Designing a minibinder for the SARS coronavirus macro domain

A methionine sits on the last helix of the macro domain of SARS coronavirus replicase polyprotein 1a, our target. The site around it combines hydrophobic and charged helix residues, neighboring strands and a loop near the start of the chain.

Target sequence: VNQFTGYLKLTDNVAIKCVDIVKEAQSANPMVIVNAANIHLKHGGGVAGALNKATNGAMQKESDDYIKLNGPLTVGGSCLLSGHNLAKKCLHVVGPNLNAGEDIQLLKAAYENFNSQDILLAPLLSAGIFGAKPLQSLQVCVQTVRTQVYIAVNDKALYEQVVMDYL

Starting binder, 70 residues: METKEDQKFNEDEKRVLIRLFKKFKKRYRREEKEAKEASDDEVRRVFVRLLGERLELRDVEDMYEVLKDQ

Here is the predicted structure of the unmutated complex.
Amino acid sequence: VNQFTGYLKLTDNVAIKCVDIVKEAQSANPMVIVNAANIHLKHGGGVAGALNKATNGAMQKESDDYIKLNGPLTVGGSCLLSGHNLAKKCLHVVGPNLNAGEDIQLLKAAYENFNSQDILLAPLLSAGIFGAKPLQSLQVCVQTVRTQVYIAVNDKALYEQVVMDYL
Amino acid sequence: METKEDQKFNEDEKRVLIRLFKKFKKRYRREEKEAKEASDDEVRRVFVRLLGERLELRDVEDMYEVLKDQ
């Protein structure tokens, strides 16, 4: 459990690796994995799509049941559900989607959810198809999360830029 | 039980390490006045030291072996 290797330490509690988050979950066996969720927990693309595909759709089925009972999440909010075959738990966190006009200031609120968990495997919130600059997302993560977070990024150019900025 | 051989850099890790070193070398020589005259070997040693202090599983010799022709 929580067998994270090969990470570059950026701060006392934030580390980063260039790796596919699904592959990393299989090797690290994390207690908690973070999903880059939307308020409806519809895991169609990006990190959410990849995670759901790796669970053979079980994540989506569980998420649909959750939404039916509880209604949608809020932007900046989260819910803790099963990790299925990827982790013990999955913390579904909703970062703002800038391509949908959502307020970037909610990114800090989204990262605050990580503090409910001691150790997390996570993507950069609001990056990729959510439209935020990955480096800005990392900076907010560093400024906001106090618990141990292992960030997996799948973009080699981004990873190298981040490493160079912090070397 | 894993052997020491199983802890060597895989091919994806080697490629990332090489790209990082090339970018570091270019930046280091551009931004550090004292580094403009540094040999490639001196730049390699600085890079390996800085990166090695942040990586828990790789030793200096494995990094040098990957970077020796860079």

All the structures and binding effects here come from computation rather than measurement. Each trial mutates the current lead, the best binder so far.

1. The starting binder has no reliably predicted position on the target. What happens if its first helix takes Asp12 to Gln and Arg27 to Ile? Computed binding goes down, and the start remains the current lead. The variant cannot be placed reliably either, so contacts offer no explanation.

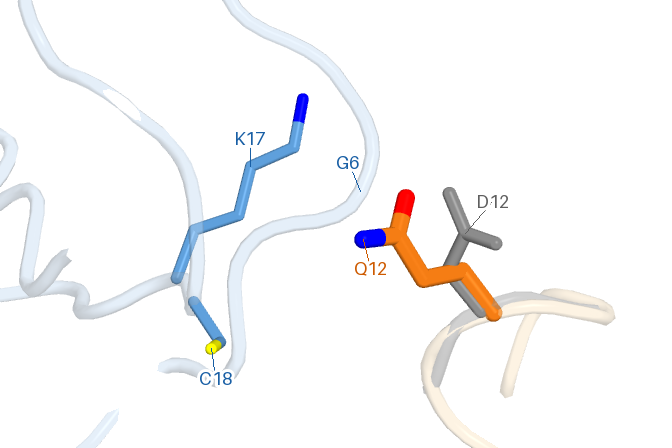
Binder Asp12 to Gln near target Gly6, Lys17 and Cys18, with the old side chain gray, the new one orange and target residues blue. In every panel, a dashed line is a polar contact in that particular model; some don't hold up in repeat predictions, and the text doesn't count them.

2. What about Arg19 to Asp and Arg27 to Leu in that helix, with Glu56 to Gln in a loop? The calculation disfavors the set. The binder's charge changes, but with its placement still uncertain, we cannot trace a cause.

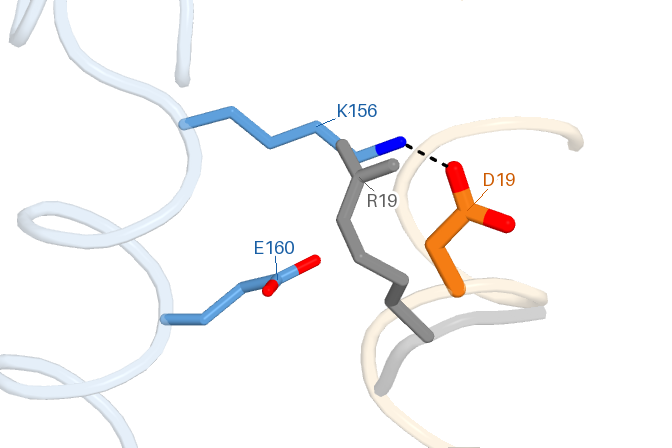
Binder Arg19 to Asp, with target Lys156 and Glu160.

3. How do aromatic rings fare, with Arg19 to Tyr in the first helix and Leu55 to Tyr in the loop? This is a poorer predicted binder than the start, which we keep. Again there is no dependable interface to interpret.

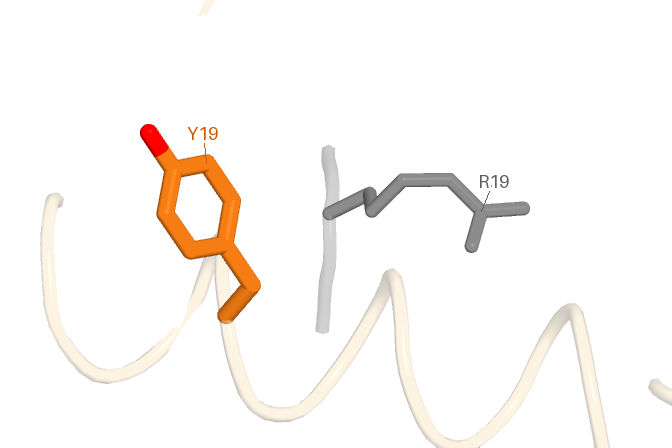
Binder Arg19 to Tyr, with no target residue near enough to draw.

4. What does one extra carbon do, as Val16 to Ile in the first helix? Computed binding goes up sharply, and the variant becomes the current lead. The binder now has a well-defined position, with its Ile16 against target Cys18, Lys156 and Tyr159. The longer branched side chain probably fills a space between the target's strand and helix better than valine can.

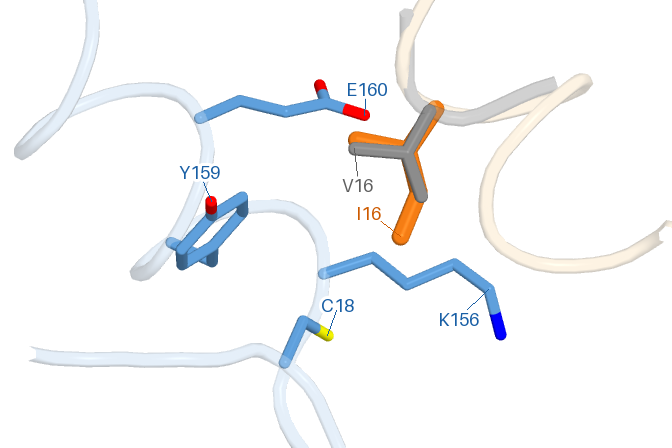
Binder Val16 to Ile, with target Cys18, Lys156, Tyr159 and Glu160.

5. Along the same binder helix, Leu20 rests against target Glu160, Val163 and Met164, while Arg27 lies against that methionine and hydrogen-bonds to its backbone. What follows from Leu20 to Tyr and Arg27 to Tyr? The pair is predicted to be severely damaging and is dropped. The binder's placement becomes uncertain again. Crowding at position 20 or loss of the arginine's hydrogen bond could be responsible.

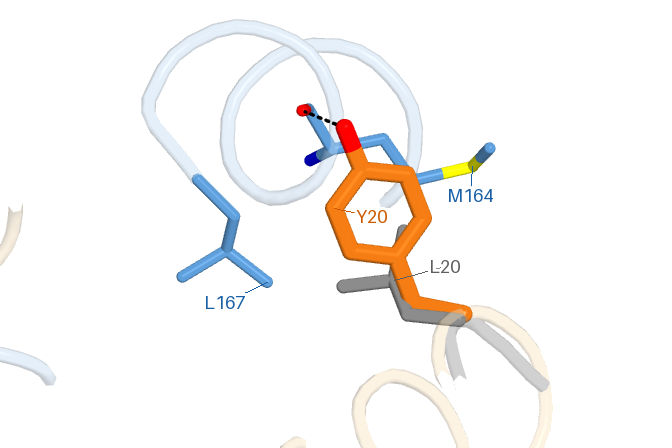
Binder Leu20 to Tyr, with target Met164 and Leu167.

6. In the binder's loops, Glu2 grazes target Gln3, and Leu57 touches target Thr5. Binder Glu56 contacts target Lys9 and pairs backbone to backbone with Gly6 and Tyr7. How do Glu2 to Ile, Glu56 to Ile and Leu57 to Ala fare? The calculation favors them, and all three enter the current lead. Ile2 meets target Thr5, Ala57 still touches it, and Ile56 keeps the earlier contacts while adding packing against target Tyr7. Nearby contacts shift too, with binder Leu55 moving from target Gly6 to Leu8. Better nonpolar packing may explain the gain, though this trial cannot divide the credit.

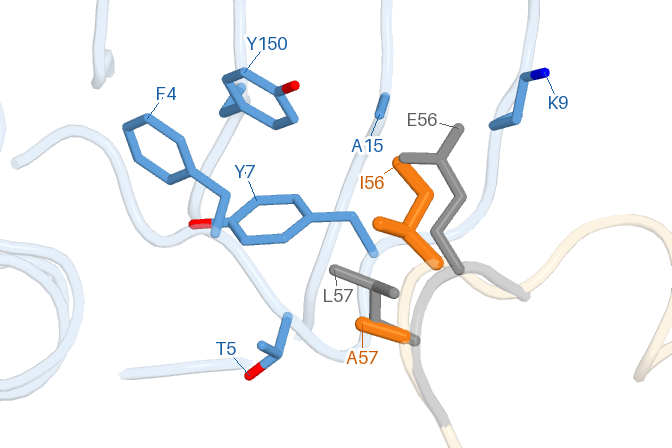
Binder Glu56 to Ile and Leu57 to Ala, with target residues including Thr5, Tyr7 and Lys9.

7. Binder Lys23 forms a salt bridge with target Glu160 and touches Met164, whereas binder Lys25 and, in the third helix, Val60 make no lasting contact. What comes of Lys23 to Arg, Lys25 to Arg and Val60 to Pro? The set is predicted to be tolerated, with little change, so the current lead stays. Arg23 keeps the lysine's contacts and hydrogen-bonds to target Gln161, while the other two remain unengaged. Binder Arg15 and Arg19 now approach target Lys156, and repulsion may offset the added bond.

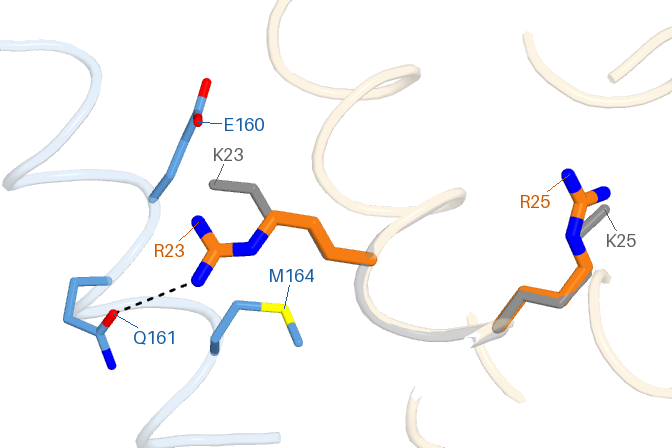
Binder Lys23 to Arg and Lys25 to Arg, with target Glu160, Gln161 and Met164.

8. Arg15, in the binder's first helix, has no steady partner in the current lead. What if Arg15 to Glu accompanies Lys23 to Arg, beside target Glu160 and Met164? Computed binding goes up slightly, and both mutations carry forward. Glu15 forms a salt bridge with target Lys156. Arg23 stays against target Met164 but trades the Glu160 salt bridge for a hydrogen bond to Gln161. The new charge pair plausibly helps, although neither mutation is tested alone.

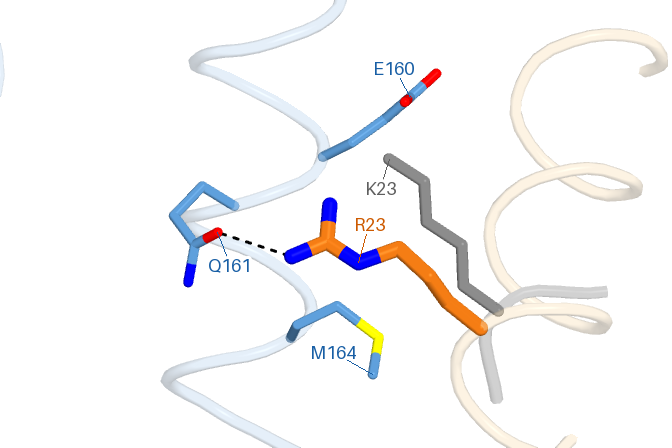
Binder Lys23 to Arg, with target Glu160, Gln161 and Met164.

9. Binder Ile2 now lies against target Gln3 and Thr5. What does Ile2 to Gln do beside these polar neighbors? It gives a poorer predicted binder and is set aside. Gln2 finds no steady contact, suggesting that this spot suits a side chain that packs against the carbon atoms of those neighbors.

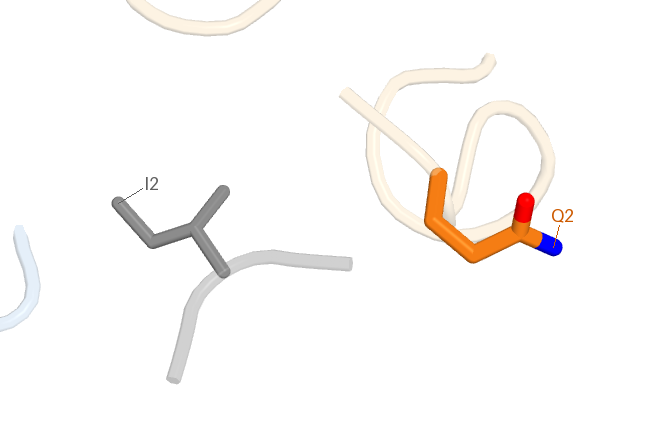
Binder Ile2 to Gln, with no target residue near enough to draw.

10. Phe47, in the binder's second helix, contacts target Leu167. Binder loop residue Arg58 lies along target Thr5 and Gly6 and hydrogen-bonds to Thr5, but sits near the target's positive Lys17. Where do Phe47 to Leu and Arg58 to Phe take us? Computed binding goes down steeply, and neither is kept. Leu47 only brushes target Leu167, Phe58 retains just the Gly6 contact, and binder Ile2 loses its packing. These losses apparently outweigh any relief from charge repulsion.

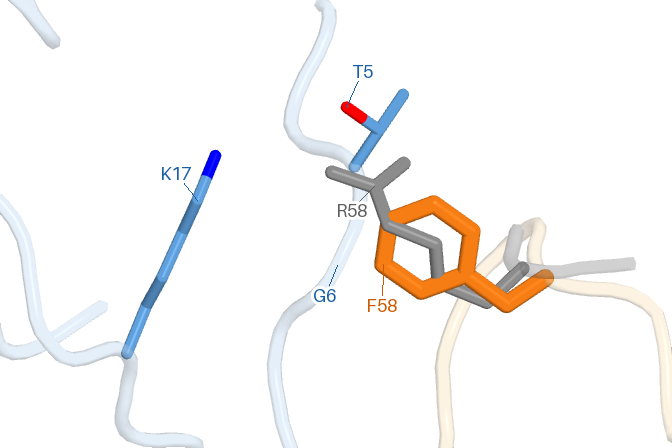
Binder Arg58 to Phe, with target Thr5, Gly6 and Lys17.

11. Met63, in the binder's third helix, has no regular contact with the target. What is the effect of Met63 to Leu? Computed binding is about the same, and the current lead stands. Leu63 does not engage the target either, which probably explains the indifference.

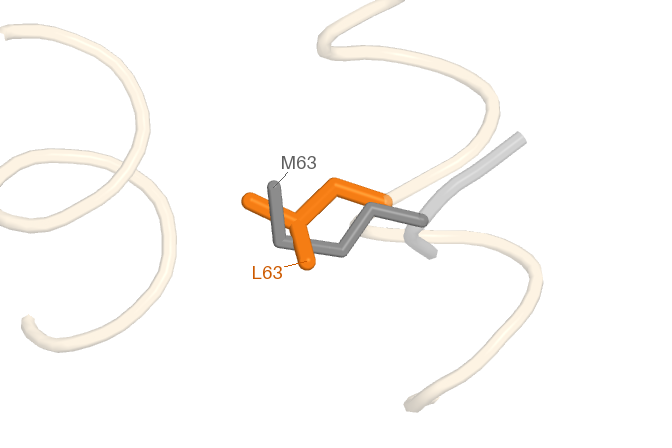
Binder Met63 to Leu, with no target residue near enough to draw.

12. Binder loop residue Ala57 touches target Thr5. How does the larger ring of Ala57 to His fare? It is predicted to be tolerated, without a clear gain, so alanine stays. His57 touches the same threonine, suggesting that extra bulk buys little here.

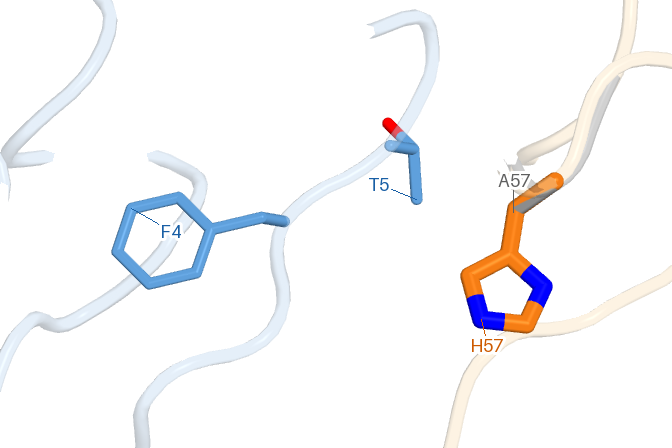
Binder Ala57 to His, with target Phe4 and Thr5.

13. Arg54, in the binder's second helix, lies against target Leu8 and Tyr166 and hydrogen-bonds to the backbones of Lys9 and Tyr166. Binder Arg19 forms a salt bridge with target Glu160, and binder Ile2 touches target Gln3 and Thr5. What happens with Ile2 to Leu, Arg19 to Tyr and Arg54 to Ile? The calculation strongly disfavors the set, which is dropped. No reliable placement remains. Losing the arginines' polar interactions is a plausible cause, but the three effects cannot be separated.

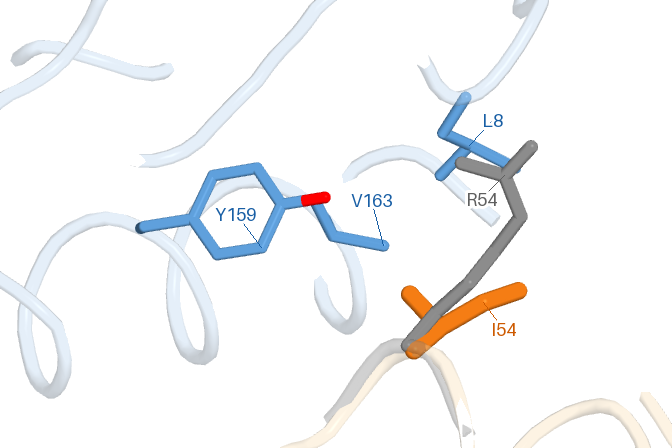
Binder Arg54 to Ile, with target Leu8, Tyr159 and Val163.

14. Binder Ile2, Phe47 and Leu55 meet target Thr5, Leu167 and Leu8, respectively. What about Ile2 to Gln, Phe47 to Leu and Leu55 to Tyr? This is a far poorer predicted binder, with no dependable position on the target. Gln2 is already disfavored alone, and the other two mutations may further disturb hydrophobic packing.

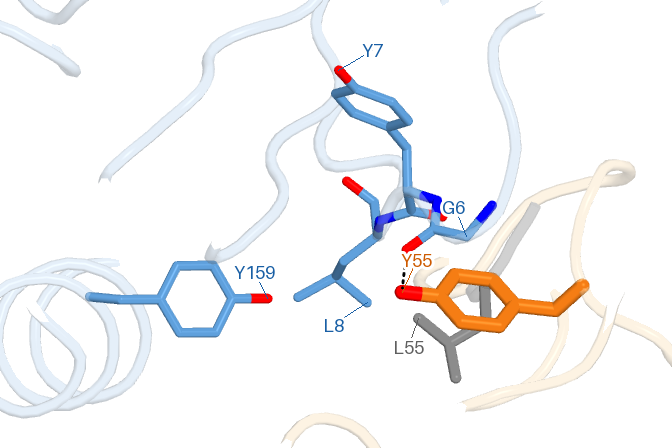
Binder Leu55 to Tyr, with target Gly6, Tyr7, Leu8 and Tyr159.

The best design overall comes from trial 8. It carries Glu2 to Ile, Arg15 to Glu, Val16 to Ile, Lys23 to Arg, Glu56 to Ile and Leu57 to Ala, and is a far better predicted binder than the start, with a confidently modelled interface.

Final sequence: MITKEDQKFNEDEKEILIRLFKRFKKRYRREEKEAKEASDDEVRRVFVRLLGERLIARDVEDMYEVLKDQ

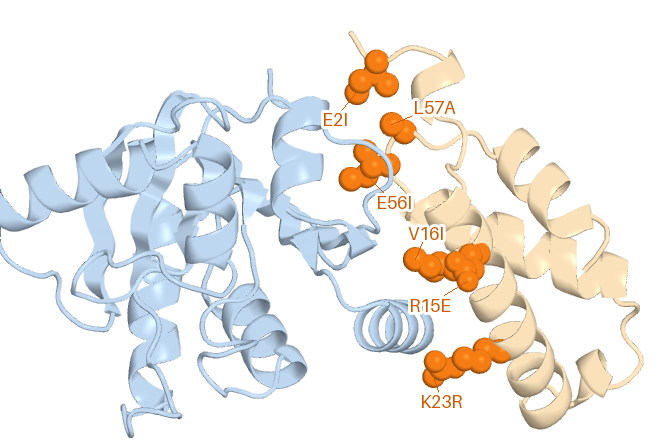
The final complex, with the target pale blue, the binder pale orange and side chains that differ from the start as orange spheres.

So what does this target want? Along its helix, the predictions favor aliphatic binder residues: above all Ile16 against target Cys18 and Tyr159, with Leu20 against target Val163 and Met164. Around these they favor polar partners, with binder Glu15, Arg19 and Arg23 facing target Lys156, Glu160 and Gln161, respectively. Binder Arg27 bonds to the target backbone, while Phe47 and Leu51 cover target Leu167.

Along the target's early loop, the predictions favor backbone pairing through binder positions 54 and 56, nonpolar packing from Ile2, Leu55 and Ile56, and hydrogen bonds from Arg54 and Arg58. Binder positions 25, 57, 60 and 63 tolerate the substitutions tried. The calculations argue against valine at 16 and glutamine at 2. On the less certain evidence of combined mutations, they also discourage tyrosine at 20 or 55, shrinking Phe47, and replacing the arginines at 19, 27, 54 and 58.